# Fitting a helical minibinder to a VapC family toxin

The surface covered by the binder is largely helical, with exposed leucines, a valine and a phenylalanine among polar and charged side chains. It belongs to a VapC family toxin from a type II toxin-antitoxin system of Chloroflexota. The 63-residue minibinder meets it with its second and third helices. All structures and outcomes here are computed predictions, untested by experiment.

Target sequence: MSINWSKSVIKDKSIFVLDSYALLAFLENETGSQRVHELLDLAKIGKIQVSMSIVNLGEVLYITERERGLPITQKVLALIEELPITIEEATRDLVFGAAHIKARHAVSYADAFAAAQSILQKAILITGDTEFKSIEKEITIEWI

Starting binder: MEELTYYEELFEKHLEDGNSIFAIQVLFNFMSDFGDDKDSETGEEIFDRFLKKLIKYERRKKR

The two are predicted to dock like this:
């Protein structure tokens, strides 16, 4: 066992992954917004990390564009970029992990990226999307 | 308008209190709930001004 206190203690408690549901709940002040806000406050002062796959950011953007049009979506993106959220790129490992999840579970491809991201980072997934119940045995979920 | 003044005051208060996360949410709600189609140019100018303030605030804090 090569794991030691400095990595295990900090990383195990430090990383949360938002899916599009969680970010939209915060932006729209819906159920669960308060919890996401608390996590963002902690991320802002460096006590935890809040991450989101760029695929799930893209999901927020297309939902916003469909509902409100492109000009508002560009402004929403500018606001999201000021939040203390680490936008994680879609690496080969992430894409292959998401594909593996999608092949075995009835979740959307975007949801598979959120799940794969949380596995790669050993993070807690923050969501209220019940579609994730099918993969709850493989990931740690904090329901909002 | 009275609602514009309210949003500006709420935004400024959150920045003064160090609650930039709340300030961002206020800007999103301003865009979403204000219905800027009729005054879209004015609303956009106000949004851009608030966003610029937010960015300056974040750069000064740097923590």
């Amino acid at each position: 066992m090569s794991i030691n206190w400095s990595k295990s203690v900090i990383k195990d408690k430090s990383i949360f992954v938002l899916d599009s549901y969680a970010l939209l709940a915060f932006l729209e002040n819906e159920t669960g917004s308060q919890r996401v806000h608390e996590l963002l406050d902690l991320a802002k002062i460096g006590k935890i990390q809040v991450s989101m796959s760029i695929v799930n950011l893209g999901e927020v953007l297309y939902i916003t564009e469909r509902e409100r049009g492109l000009p508002i979506t560009q402004k929403v993106l500018a606001l999201i970029e000021e939040l203390p959220i680490t936008i994680e790129e879609a690496t080969r490992d992430l894409v292959f992990g998401a594909a593996h999840i999608k092949a075995r579970h009835a979740v959307s491809y975007a949801d598979a990226f959120a799940a794969a991201q949380s596995i790669l980072q050993k993070a807690i997934l923050i969501t209220g999307d019940t579609e994730f119940k099918s993969i709850e045995k493989e990931i740690t979920i904090e329901w909002i | 308008m009275e609602e514009l003044t309210y949003y500006e005051e709420l935004f400024e208060k959150h920045l003064e209190d160090g609650n930039s996360i709340f300030a961002i949410q206020v800007l999103f709600n301003f865009m979403s709930d204000f219905g800027d189609d009729k005054d879209s140019e004015t609303g956009e100018e106000i949004f851009d001004r608030f966003l610029k303030k937010l960015i300056k605030y974040e750069r000064r804090k740097k923590r």

Each mutant is made from, and compared with, the working design, meaning the best binder so far. Mutations are always in the binder.

## F22→D + L27→D + E58→Y

In terms of predicted binding, F22→D + L27→D + E58→Y is a large step backward. Originally, helix 2 residues F22 and L27 touch target H37 and L79, respectively, while E58 in helix 3 pairs with target K44. The mutant cannot be placed reliably. A carboxylate against leucine is a plausible cause, but the three effects cannot be separated.

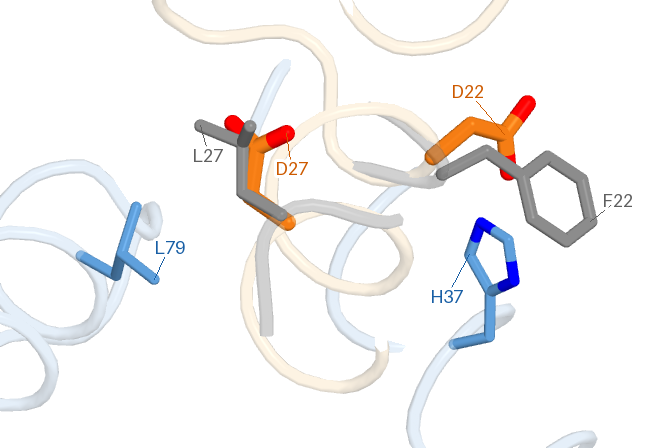
F22→D and L27→D near target H37 and L79, with old side chains gray, new ones orange and target residues blue. Dashes in these pictures mark polar contacts in a single prediction; only those that persist from model to model count as bonds in the text.

## I24→F + F47→Y + L54→H

Binding-wise, the I24→F + F47→Y + L54→H mutant is predicted to be severely impaired. Binder I24, in helix 2, lies against target L79, E82 and L83. From helix 3, F47 meets target K75 and L79, and L54 meets target E82. No trustworthy arrangement emerges, perhaps because added bulk and polarity disturb this packing.

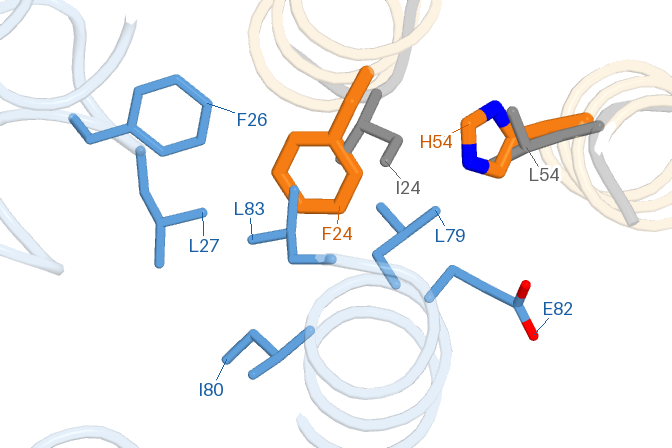
I24→F and L54→H with target L79, E82 and L83.

## I21→L + D36→N + K62→R

I21→L + D36→N + K62→R is favorable for predicted binding and is carried forward. In helix 2, L21 keeps isoleucine's contacts with target F26, H37 and L40 and trades target P84 for D41. Loop residue 36 still has no lasting partner, R62 only grazes target E82, and binder M31 loses target V76. Leucine's branching may fit better, though it is not tested alone.

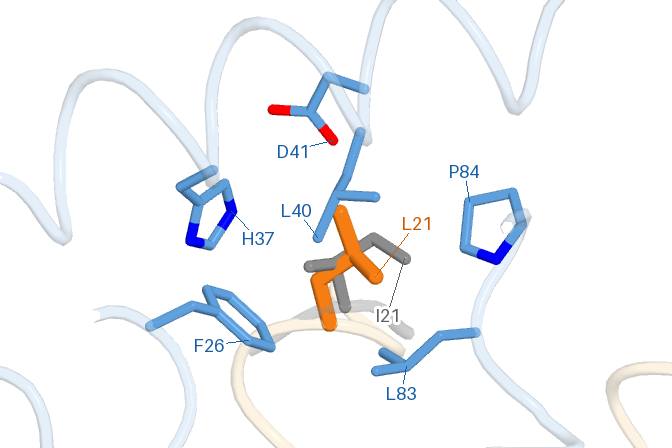
I21→L among target F26, H37, L40, D41 and P84.

## Y57→L

In terms of modelled binding, Y57→L is neither a clear gain nor a clear loss. Neither side chain at this helix 3 position touches the target consistently, which probably explains the indifference. The working design keeps tyrosine.

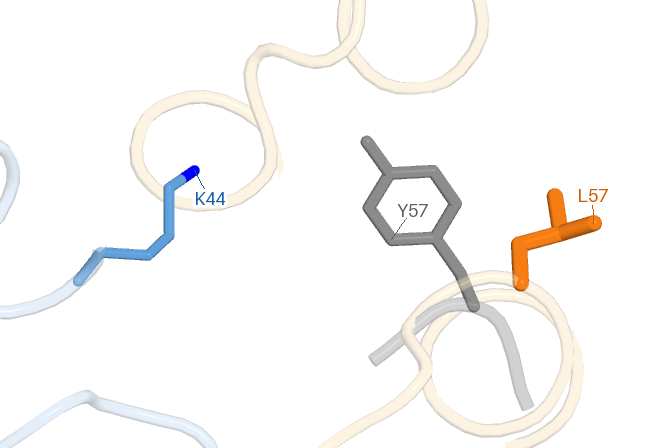
Y57→L shown with target K44.

## F47→V

Binding-wise, the F47→V mutant is predicted to be improved, and it becomes the working design. Valine retains target K75 but gives up L79, which binder L51 now reaches. Binder M31 regains target V76, while binder I24 loses target E82. Removing the ring may let neighboring side chains settle against the hydrophobic surface.

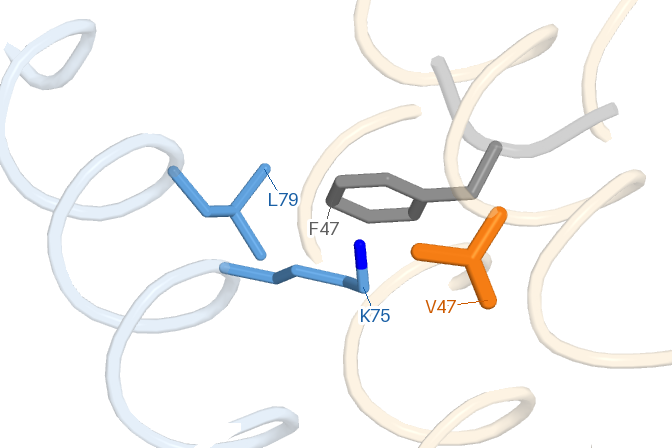
F47→V beside target K75 and L79.

## L21→F + I24→L + I55→Y

L21→F + I24→L + I55→Y is strongly unfavorable for computed binding. In the working design, L21 sits among target F26, H37, L40 and D41, I24 covers target L79 and L83, and I55 in helix 3 rests on target E82. The two new rings may crowd the interface, but the mutant's placement is too uncertain to tell.

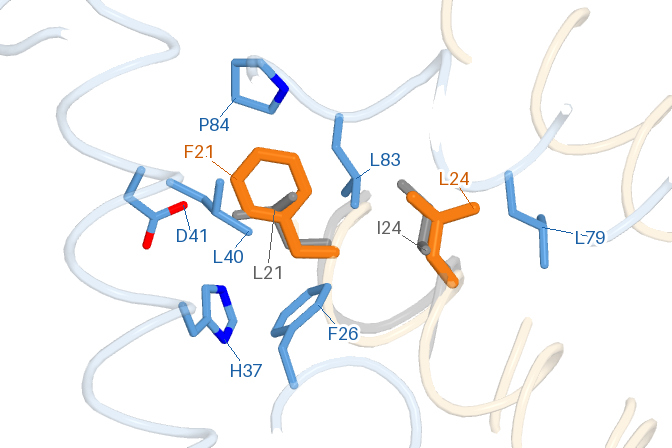
L21→F and I24→L with target F26, H37, L40, L79 and L83.

## L21→R + Q25→E + I55→L

For predicted binding, L21→R + Q25→E + I55→L is a major setback. Binder Q25, in helix 2, hydrogen-bonds to target S33 and the backbone of target F26. Glutamate lacks its amide donor, arginine brings charge to the largely hydrophobic site of L21, and leucine reshapes the side chain facing target E82. Any of these might contribute, as no dependable complex is obtained.

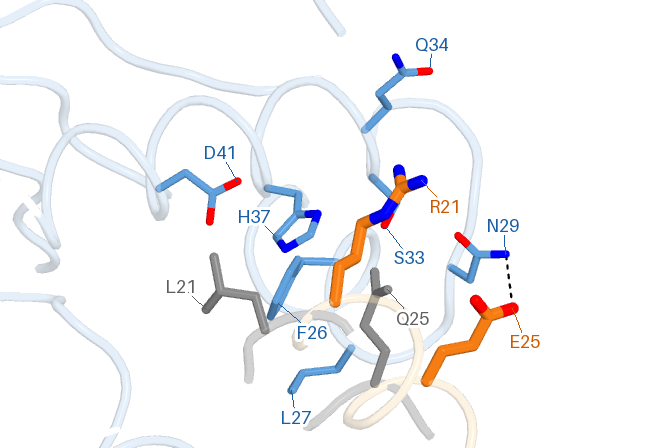
L21→R and Q25→E near target F26, S33 and H37.

## D48→G

The D48→G mutant is impaired in predicted binding. Glycine removes a salt bridge from helix 3 to target K75, and binder E44 also stops packing against that lysine. The lost charge pair is a likely cause, and glycine's flexibility may additionally weaken the helix.

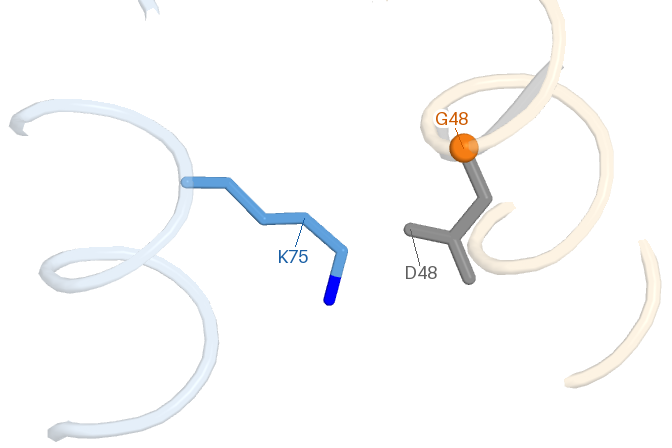
D48→G beside target K75.

## E58→T + R59→K + K61→E

E58→T + R59→K + K61→E is expected to favor binding, and all three helix 3 mutations are kept. The salt bridge to target K44 passes from position 58 to E61, about one turn along, while T58 hydrogen-bonds to target E82. Binder I24 also recovers target E82, and position 59 remains without a stable partner. The gain may come from satisfying both charged target residues together.

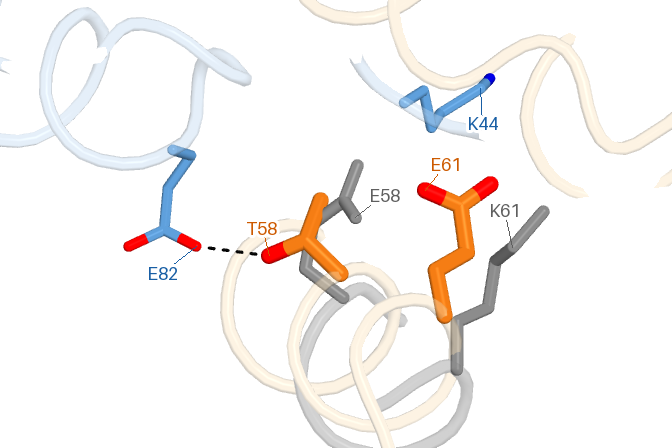
E58→T and K61→E with target K44 and E82.

## L51→F

In terms of computed binding, L51→F is a step backward. Both helix 3 side chains touch target K75, A78 and L79, but with the ring present, binder E44 loses its packing and salt bridge with target K75, and binder L54 leaves target E82. The extra bulk seems to displace its neighbors without finding new partners.

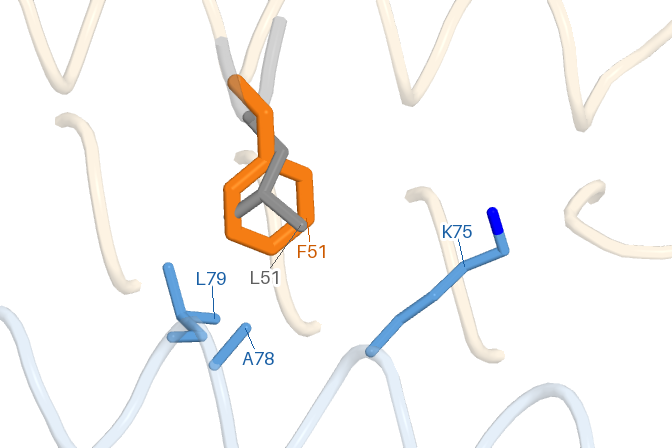
L51→F against target K75, A78 and L79.

## G35→Y + V47→E + L51→E

Binding-wise, the G35→Y + V47→E + L51→E mutant is modelled as greatly impaired. Loop residue Y35 settles on target I72, both glutamates pair with target K75, and binder F50 and Y57 gain contacts. However, position 51 abandons target A78 and L79, binder E44 loses target K75, and binder I24 loses target E82. Acids crowding one lysine probably compensate poorly for the original hydrophobic packing.

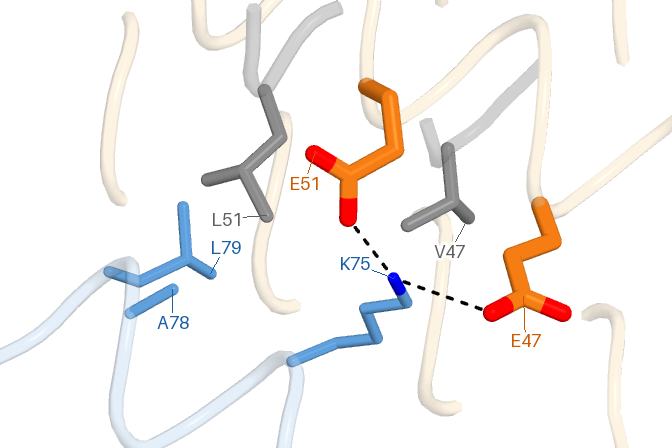
V47→E and L51→E with target K75, A78 and L79.

## I24→W

I24→W is highly unfavorable for predicted binding. Isoleucine fits against target L79, E82 and L83, whereas the tryptophan mutant has no credible docked position. This single mutation ties the loss to position 24, where the indole is probably too large.

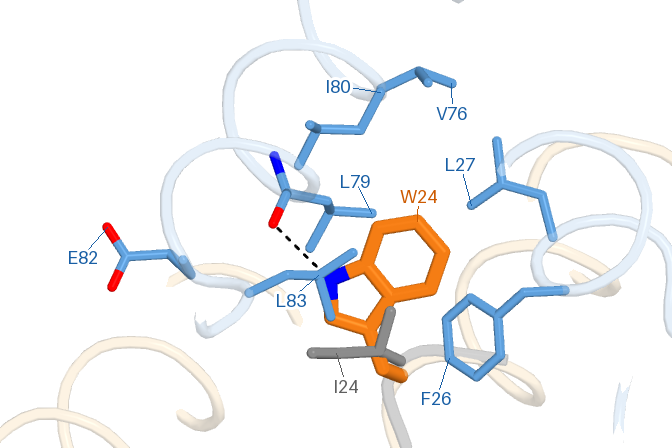
I24→W amid target F26, L27, L79, E82 and L83.

## Q25→I + F28→K + I55→N

In terms of expected binding, Q25→I + F28→K + I55→N falls far behind the working design. Binder I25 touches target F26 and H37 but cannot make glutamine's hydrogen bonds. In helix 2, F28 covers target L27, E28, V76 and L79; lysine keeps only L27 of these and turns toward target F26 and N29. Binder N55 adds a hydrogen bond to target E82, while binder E44 and R62 lose salt bridges. The new polar contacts apparently cannot repay these losses.

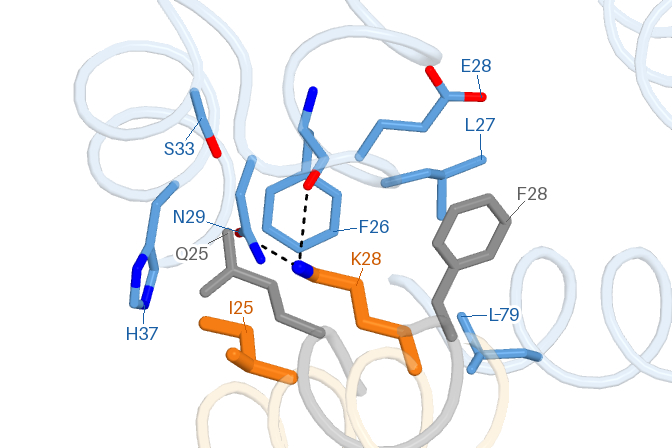
Q25→I and F28→K near target F26, L27, N29 and S33.

## I24→N + D48→A + L51→I

The I24→N + D48→A + L51→I mutant is predicted to bind less well. Binder N24 stays against target L79 and L83 and hydrogen-bonds to the L79 backbone, but A48 cannot pair with target K75, and I51 loses target A78 and L79. Binder L21 and F28 also shed hydrophobic contacts. The missing salt bridge echoes D48→G, and thinner packing may add to the cost.

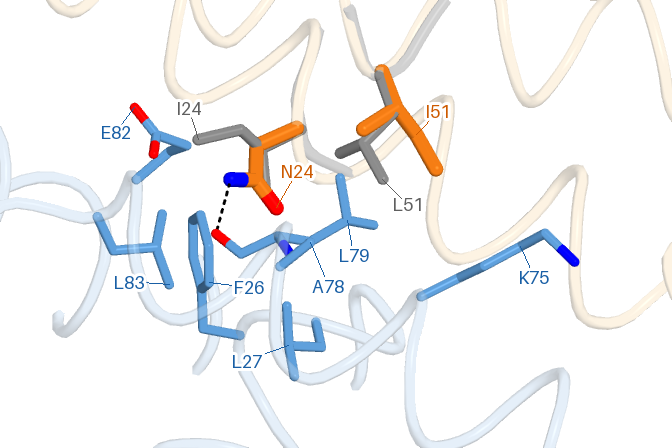
I24→N and L51→I with target K75, A78, L79 and L83.

## F22→D + I24→L + T58→M

F22→D + I24→L + T58→M is favorable for modelled binding and enters the working design. Binder D22 keeps contact with target H37 and adds a hydrogen bond, which phenylalanine cannot offer. Binder L24 holds target L79 and L83 but releases E82, against which binder M58 and K59 now pack, replacing threonine's hydrogen bond. Some packing is lost elsewhere, including binder F28 on target L79, so the source of the gain is uncertain. F22→D and I24→L both appear in earlier losing mutants: a poor combination does not condemn each member.

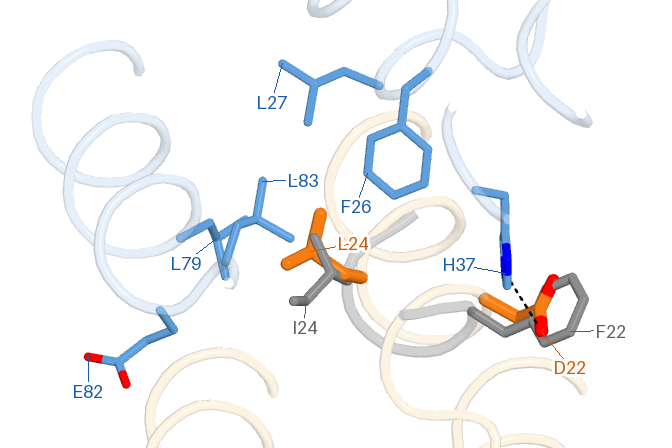
F22→D and I24→L with target H37, L79 and L83.

## F28→M + I55→Y + Y57→L

In terms of predicted binding, F28→M + I55→Y + Y57→L is a large step backward. Binder M28 keeps target L27 and V76 but loses E28, Y55 stays on target E82, and L57 remains unengaged. Binder S20 loses its hydrogen bond to target K44, and binder D22 and L27 lose packing. Since Y57→L alone is roughly neutral in an earlier design, suspicion falls on positions 28 and 55.

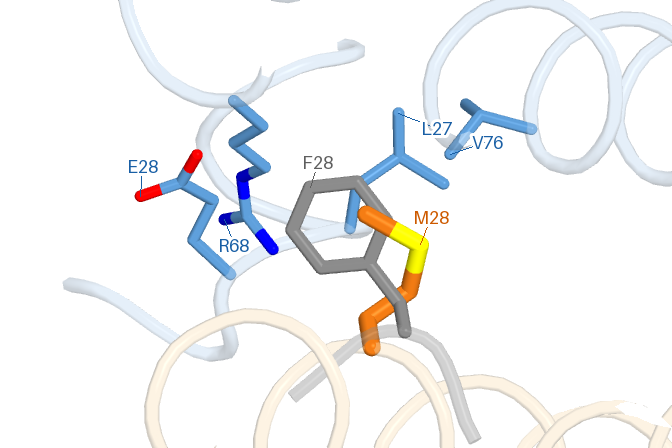
F28→M with target L27, E28, R68 and V76.

## The final design and what the target wants

The best design carries I21→L + F22→D + I24→L + D36→N + F47→V + E58→M + R59→K + K61→E + K62→R. It is predicted to bind far better than the starting binder, with a confidently modelled interface.

Final binder: MEELTYYEELFEKHLEDGNSLDALQVLFNFMSDFGNDKDSETGEEIVDRFLKKLIKYMKRERR

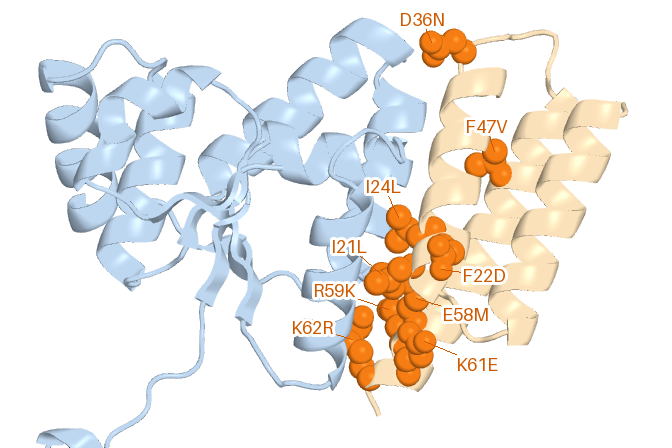
The final complex, with the target pale blue, the binder pale orange and side chains that differ from the start as orange spheres.

The predictions favor a hydrophobic center of moderate bulk. On binder helix 2, this means leucine at 21 against target F26 and L40, leucine or isoleucine at 24 against target L79 and L83, leucine at 27, and phenylalanine at 28 over target L27 and V76. On helix 3, single mutations favor valine at 47 and leucine at 51 over phenylalanine.

Around this center, they favor matched polar partners: binder Q25 for target S33 and the F26 backbone, binder D22 for target H37, binder E44 and D48 for target K75, and binder S20 and E61 for target K44. Binder I55, M58, K59 and R62 gather around target E82.

The clearest changes to avoid are tryptophan at 24, phenylalanine at 51 and glycine in place of the acid at 48. With less certainty, because the evidence comes from combined mutations, the predictions also disfavor aromatic rings at 21 and 55 and charges at the hydrophobic positions 21, 27, 28, 47 and 51.